The target was a DUF2147 domain-containing protein from a Chitinophagales bacterium, and the site lay on a group of its strands and their neighbouring loops. The binder was a 64-residue minibinder with three helices.

Target sequence: MRRLLVIVFLTFYLMAAKAQTYSDAVTGVWISGEGDGKIEVYKTGNKYFGKITWLKEPDDPDTGKPKLDDENPNDDLQNKPVLGLVVLKNFVFADGFWQEGSIYDPANGRTYDCEMWLDGNNYLKIRGYWGFVYRTETWTRSR

Starting binder: QFFLFDFEMYEEFVSEIGELAQKPKDPDMFEEFKKAFEKLLEKYGAEVDYEGFMKYYKEVLKEQ

Modelled complex:
Amino acid sequence: MRRLLVIVFLTFYLMAAKAQTYSDAVTGVWISGEGDGKIEVYKTGNKYFGKITWLKEPDDPDTGKPKLDDENPNDDLQNKPVLGLVVLKNFVFADGFWQEGSIYDPANGRTYDCEMWLDGNNYLKIRGYWGFVYRTETWTRSR
Amino acid sequence: QFFLFDFEMYEEFVSEIGELAQKPKDPDMFEEFKKAFEKLLEKYGAEVDYEGFMKYYKEVLKEQ
């Protein structure tokens, strides 16, 4: 009975340790679906976030200055650069994928409920929702 | 414009489907609604949570 309990306990510990390691597999730098930007996914506490670290076209063609988050519904944030903006927020890893998070699109100032999962180490599936409608994109690992 | 998550046509989809979904006439109009909805889904490469859609559609019919 003691030997069985130790085996069950050790098996449960090893499965928990493996699950924690896999939860960090989403971290890294990802190329957006259109290749227009790179997003660095990182963990803070028990949650995952993503910030824009590179833009194919970093400057506004009309002004010649860096693109701003000027569609943001909060007027106080509209003068912040798009480069460095945190656009993936508050994902939690559960049931084998990253869920309960959101994605913000600076092009239109909209935030969508969002889920993410990996298809191998190099492909990140990003699913955004508006009510019962959803769309899935594939981002490719850069690092 | 930069689009981080390719939803740039989403506003047209929201407007077209939102108005259709708010004003269904009766069950006999369901096929026209479904047809218009499927066309917009195909145009924008969008998919539907079937359970969520059926729940919403039943609530709209109930309001009639």
């Amino acid at each position: 009975m003691r030997r069985l309990l130790v085996i069950v306990f050790l098996t449960f510990y090893l499965m928990a340790a493996k699950a924690q390691t896999y939860s960090d597999a989403v971290t890294g730098v990802w190329i957006s679906g259109e290749g227009d930007g790179k997003i660095e996914v990182y963990k803070t506490g028990n949650k995952y976030f993503g910030k824009i670290t590179w833009l194919k076209e970093p400057d506004d063609p009309d002004t010649g200055k860096p693109k701003l988050d000027d569609e943001n519904p909060n007027d106080d944030l509209q003068n912040k650069p798009v480069l460095g903006l945190v656009v993936l927020k508050n994902f939690v890893f559960a049931d084998g994928f990253w869920q309960e998070g959101s994605i913000y699109d600076p092009a239109n100032g909209r935030t969508y409920d969002c889920e993410m999962w990996l298809d191998g180490n190099n492909y990140l599936k990003i699913r955004g929702y508006w009510g019962f409608v959803y769309r899935t994109e594939t981002w490719t690992r850069s690092r | 414009q930069f689009f981080l998550f390719d939803f740039e046509m989403y506003e047209e989809f929201v407007s077209e489907i939102g108005e259709l979904a708010q004003k269904p006439k009766d069950p006999d109009m369901f096929e026209e609604f479904k047809k218009a909805f499927e066309k917009l889904l195909e145009k924008y490469g969008a998919e539907v949570d079937y359970e969520g859609f059926m729940k919403y559609y039943k609530e709209v019919l109930k309001e009639q």

The target's site included aromatic residues such as Tyr112, Trp130, Phe132 and Tyr134, other nonpolar ones such as Ile103, Pro106 and Val133, and the charged Asp36, Asp105, Arg110, Arg135 and Glu137. All structures and binding effects described here were computed estimates, which experiments would still have to confirm. Each variant was made from the running best and compared with it, beginning with the starting binder, which could not be placed reliably on the target.

## Variant 1: Y10L

Y10L replaced a tyrosine in the binder's first helix, whose target contacts were unknown. The modelled interface was essentially unchanged, and the edit was dropped. Trading the ring and hydroxyl for a smaller aliphatic side chain left the binder's position just as uncertain.

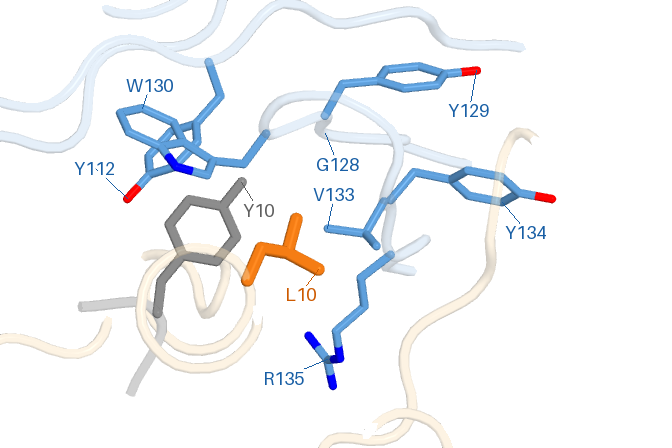
Y10L near target Tyr112, Trp130 and Val133, with the old side chain gray, the new one orange and target residues blue, as in the other close-ups. The close-ups each come from a single predicted structure, whose polar contacts are dashed; the text goes by what most predictions agree on, which may be fewer bonds.

## Variant 2: F5I and G52I

F5I changed a phenylalanine in the binder's N-terminal loop, and G52I added a branched side chain to the third helix. Neither original residue had assignable contacts. The pair came out about level in the prediction and was not kept. Placement remained unresolved, so the tie said little about what either position needed.

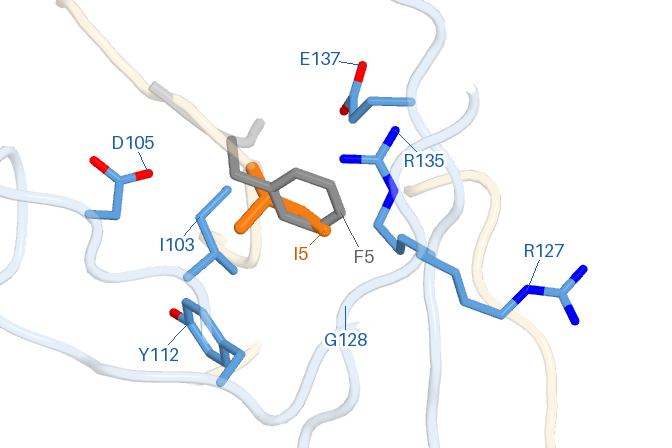
F5I with target residues including Ile103, Tyr112 and Gly128.

## Variant 3: E47V and D49V

These edits swapped two acidic residues for valine in the loop between the binder's second and third helices, where no target partners had been established. The variant came out behind in the prediction and was discarded. There was still no dependable pose, and thus no contact to explain the loss.

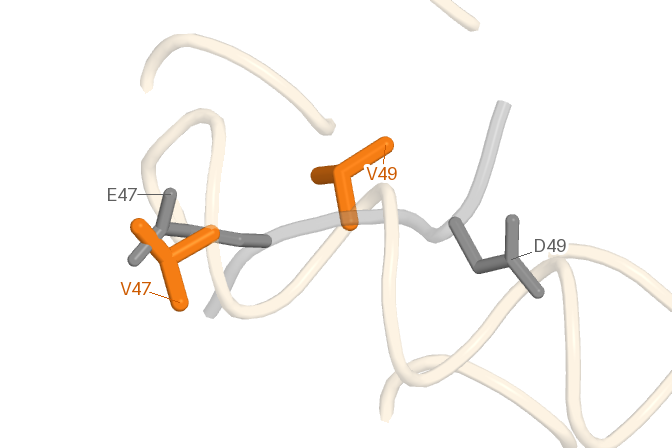
E47V and D49V, with the old binder laid onto the new pose and no target residue close enough to draw.

## Variant 4: D49L

D49L changed only the aspartate of that loop, again without known contacts. The modelled interface deteriorated, so Asp49 stayed. Although the binder remained unplaced, both losing variants had made this position hydrophobic. Aspartate often stabilizes turns and helix starts by hydrogen bonding to nearby backbone, a job that neither valine nor leucine could have done.

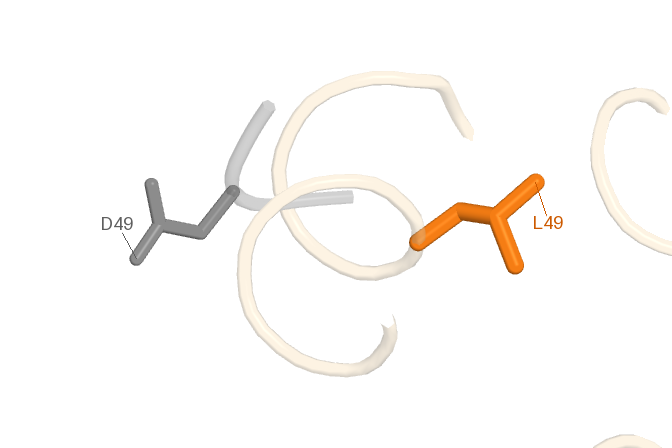
D49L, with the old binder laid onto the new pose and no target residue within drawing range.

## Variant 5: F5V and E47K

F5V shrank the binder's Phe5, while E47K reversed the charge of its Glu47. What either had touched was uncertain. The prediction barely distinguished this variant from the running best, and both edits were left behind. Neither change came with a definite docking position.

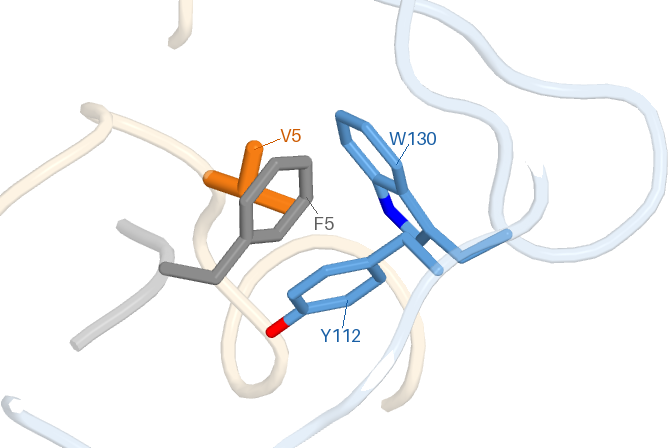
F5V near target Tyr112 and Trp130, with the old binder laid onto the new pose.

## Variant 6: Y44W and E47V

Y44W enlarged an aromatic residue in the binder's second helix, and E47V removed the loop charge again. Neither old residue had an identifiable partner. The modelled interface held roughly steady, still without a trustworthy pose, and the starting binder remained the running best. Since E47V was tolerated here, D49V looked the likelier cause of the loss in variant 3.

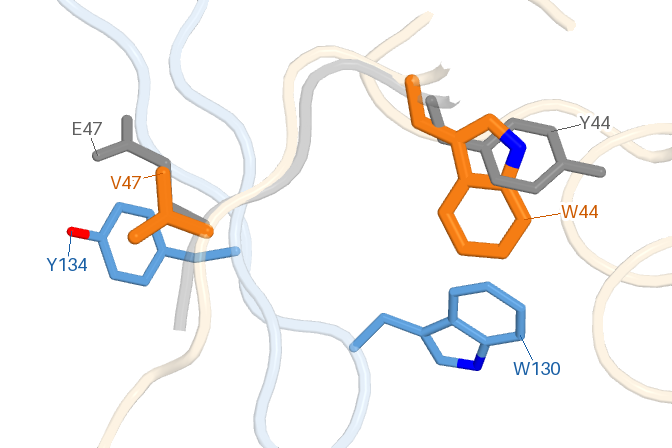
E47V and Y44W with target Trp130 and Tyr134.

## Variant 7: F2L and Y44F

F2L made a residue in the binder's N-terminal loop aliphatic, and Y44F removed the hydroxyl from Tyr44. Their earlier contacts were likewise unknown. This time the modelled interface improved, and the variant became the running best.

The binder now had a defined pose. Its Leu2 rested against target Leu55 and Pro106 and made a backbone hydrogen bond to Asp105, while the backbone of its Phe44 hydrogen bonded to target Arg135. Leucine plausibly suited that small nonpolar patch, but the two edits arrived together and neither could be credited alone.

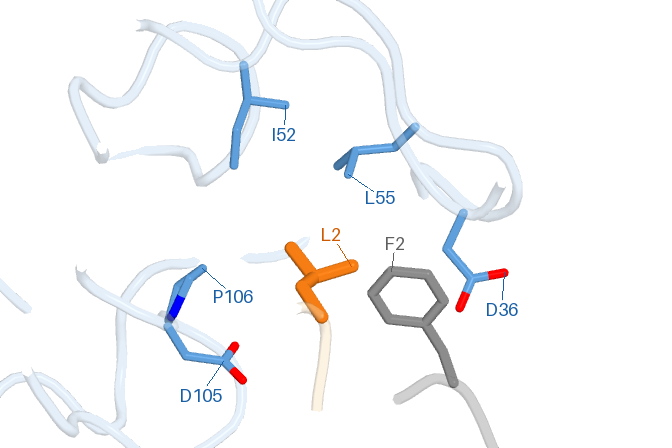
F2L beside target Leu55, Asp105 and Pro106, with the old binder laid onto the new pose.

## Variant 8: L2N

L2N put a polar amide in place of the binder leucine that had touched target Leu55 and Pro106 and bonded through its backbone to Asp105. It fell behind in the prediction and was not adopted. The pose became unreliable again, suggesting that, in this sequence, the leucine's packing had helped hold the N-terminus down.

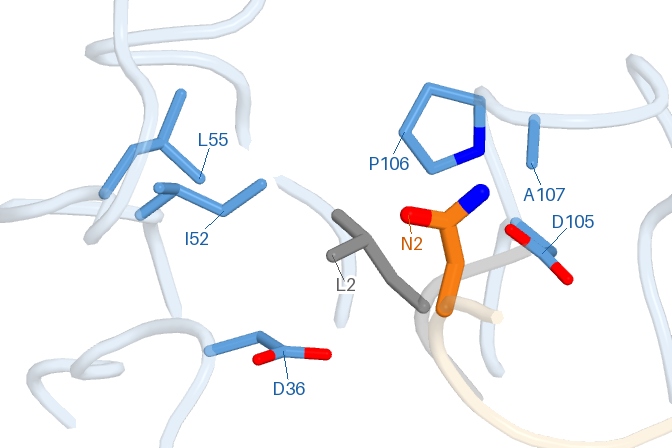
L2N with target residues including Leu55, Asp105 and Pro106.

## Variant 9: L2N and F7D

L2N again replaced the leucine lying against target Leu55 and Pro106. With it came F7D, at a phenylalanine in the binder's first helix that had made no consistent target contact. The variant came out far ahead in the prediction, and both edits entered the running best.

Binder Asp7 formed a salt bridge with target Arg110, while Asn2 only brushed Asp36, Asp105, Ala107, Asn108 and Glu137. New packing appeared between binder Phe3 and target Pro106, Phe5 and Val133, and Asp49 and Tyr134. Because F7D was the only difference from variant 8, it accounted for the turnaround. An acid near the arginine probably helped settle the binder enough that leucine at position 2 was dispensable. Whether Leu2 would have served better alongside Asp7 went untested.

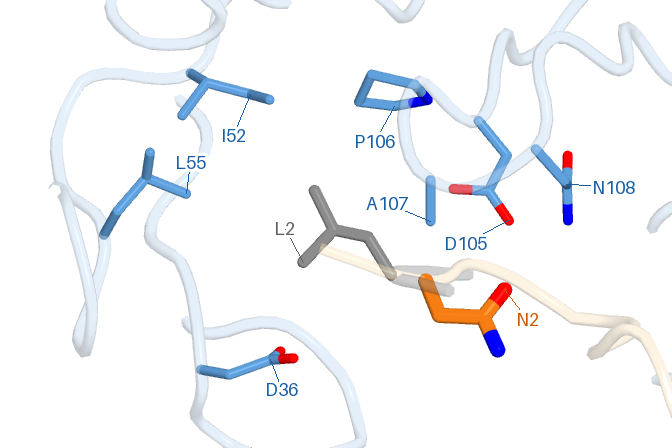
L2N among target Asp36, Asp105, Ala107 and Asn108.

## Variant 10: N2H and L4S

N2H altered the binder's lightly contacting Asn2. L4S replaced Leu4, which had lain against target Gly128 and Glu137 and made backbone hydrogen bonds to Arg135 and Glu137. The modelled interface deteriorated sharply, and neither edit was retained.

The binder no longer had a dependable placement. Serine could in principle make the same backbone bonds, but would offer little nonpolar surface to hold the loop against the target's strands. That made L4S a reasonable suspect, although a contribution from the histidine could not be excluded.

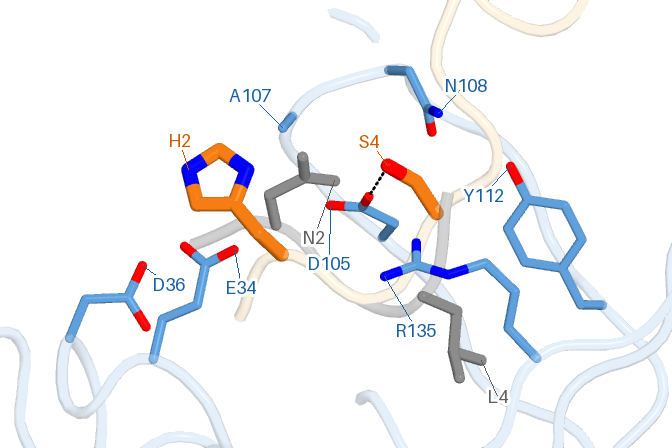
L4S and N2H with target residues including Asp36, Asp105 and Arg135.

## Variant 11: Y10L

Y10L was tried again, now on a binder whose Tyr10 sat against target Arg110 and Trp130. The modelled interface improved greatly, making this the running best.

Leu10 kept the same partners. Nearby, binder Leu4 gained packing against target Ile126 and Arg135, and Phe5 against Gly128. The smaller side chain may have let the helix and its preceding loop sit closer to the target. The same edit had made no difference in variant 1, presumably because such a refinement needed an established pose to act on.

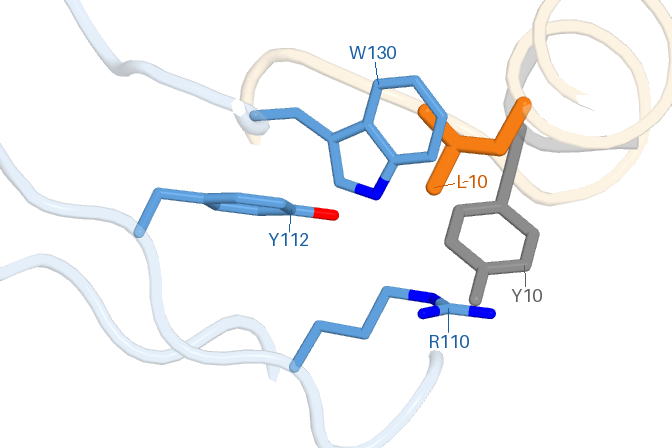
Y10L beside target Arg110, Tyr112 and Trp130.

## Variant 12: M9F

M9F introduced a ring in the binder's first helix, where Met9 had leaned on target Arg135. The variant finished far behind in the prediction, and methionine was kept.

Phe9 touched target Val133 instead. Binder Gln1 lost its hydrogen bonds to Ser32, Asp36 and the Gly37 backbone, and lay against Glu34 and Asp36, while binder Asp7 gained a hydrogen bond to Asn108. The rigid ring probably could not follow the arginine as flexible methionine had, and the resulting shift seemed to reach the N-terminus.

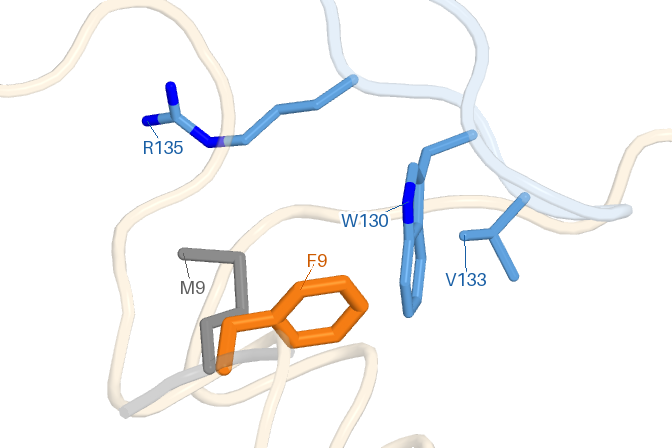
M9F with target Trp130, Val133 and Arg135.

## Variant 13: F37H

F37H changed a phenylalanine in the binder's second helix that had nestled against target Phe132 and Val133. A large deterioration of the modelled interface followed, and the edit was rejected.

His37 had no lasting target contact. Binder Phe33 and Val48 picked up contacts with Phe132, and Phe3 with Tyr104, without making up the loss. A smaller, polar ring was probably a poor match for this greasy patch.

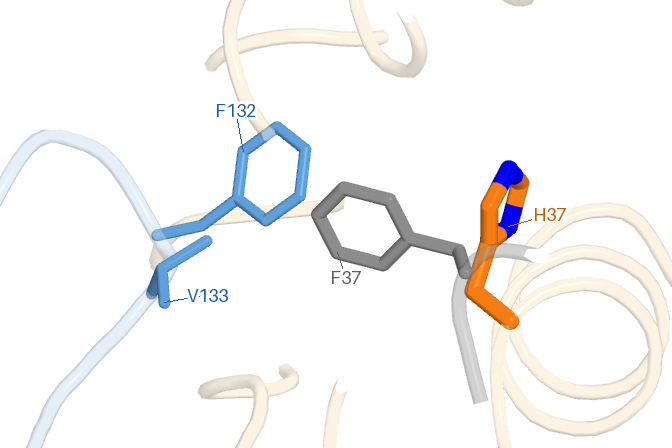
F37H next to target Phe132 and Val133.

## Variant 14: V14I and F53W

V14I enlarged a first-helix residue touching target Trp130, and F53W enlarged a third-helix residue touching target Phe132. Together they came out well behind in the prediction, by a large margin, and were dropped.

Both new residues kept those partners, but binder Phe5 lost its packing against target Gly128 and Tyr129. Extra bulk may have pushed the binder out of its close fit, though the two edits could not be separated.

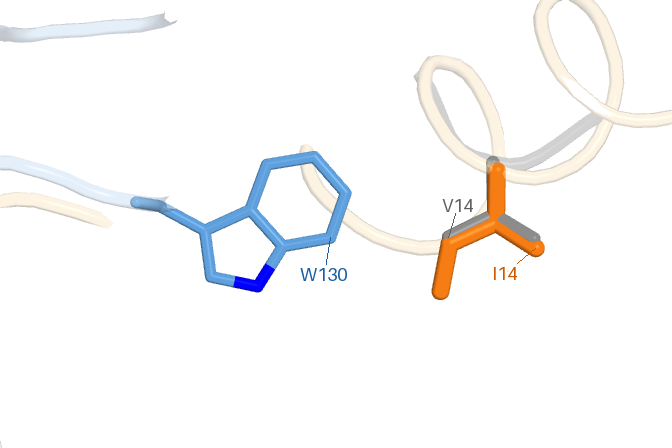
V14I against target Trp130.

## Variant 15: F53Y

F53Y added just a hydroxyl to the binder ring that met target Phe132. The modelled interface deteriorated severely, so Phe53 stayed.

Tyr53 still touched Phe132, yet binder Phe5 again lost Gly128 and Tyr129. This suggested a snug, nonpolar space with little room for an added polar group. It also made F53W a plausible contributor to the previous loss.

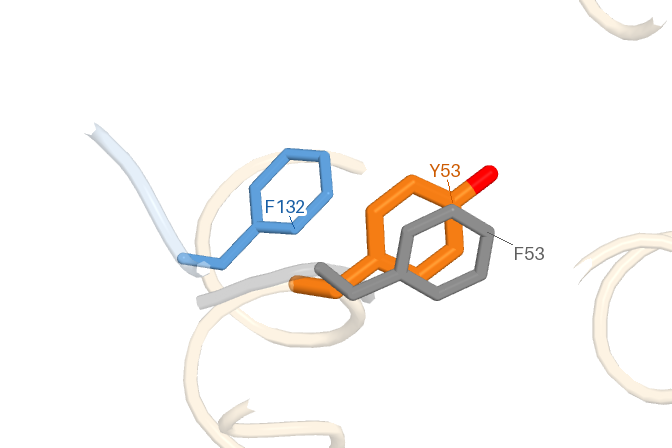
F53Y beside target Phe132.

## Variant 16: A46G and F53A

A46G removed the methyl group of a binder loop residue that had rested on target Arg135, and F53A removed the ring facing target Phe132. The prediction put this pair far behind, and the running best stood.

Gly46 only grazed Tyr134 and Arg135, while Ala53 still reached Phe132. Binder Gln1 lost hydrogen bonds to target Asp36 and Gly37, and Phe3 lost Pro106, despite new contacts from Gln1 to Asp36, Leu4 to Thr136 and Asp7 to Asn108. A looser loop, a cavity at position 53, or both could have been responsible.

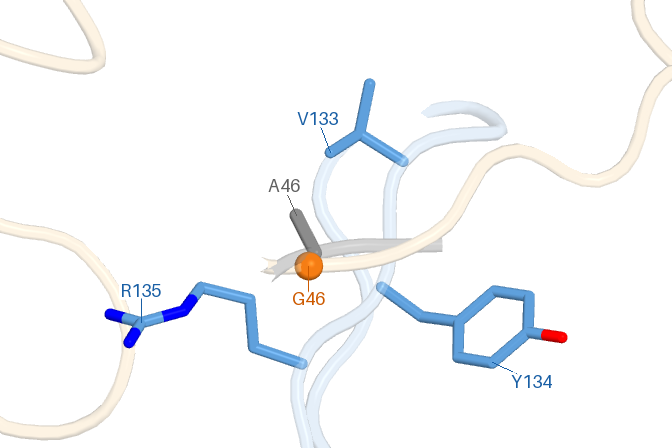
A46G near target Val133, Tyr134 and Arg135.

## What the predictions favored

The best design overall was variant 11, which carried F2N, F7D, Y10L and Y44F. It came out far ahead of the start in the prediction, with a confidently modelled interface.

Final binder: QNFLFDDEMLEEFVSEIGELAQKPKDPDMFEEFKKAFEKLLEKFGAEVDYEGFMKYYKEVLKEQ

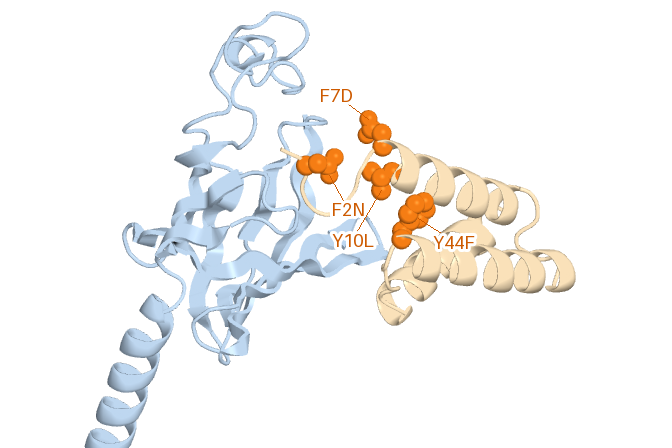
The whole final complex, with the target pale blue, the binder pale orange and side chains that differ from the start as orange spheres.

The predictions favored an N-terminal loop laid closely along the target. Binder Gln1 hydrogen bonded to target Ser32, Asp36 and Gly37, and Phe3 lay among Ile39, Val87, Ile103, Pro106 and Trp139. Leu4 combined packing with backbone bonds to Arg135 and Glu137, and Phe5 reached Tyr112, Gly128 and Trp130. This called for a polar tip and substantial hydrophobic side chains at positions 3 to 5. Aspartate was favored at position 7, although its salt bridge to Arg110 was not among the final design's contacts.

On the helices, the predictions favored closely fitted nonpolar residues: Leu10, Phe13, Val14 and Ile17 around target Trp130, Phe37 and Phe53 against Phe132, and flexible Met9 against Arg135. Binder Glu47 and Asp49 added backbone hydrogen bonds to target Tyr134 and Phe132. The changes to avoid, going by the predictions, were a rigid ring at position 9, histidine at 37, a hydrophobic residue at 49 and tyrosine at 53, and probably also a small polar residue at 4 or any change of size at 53.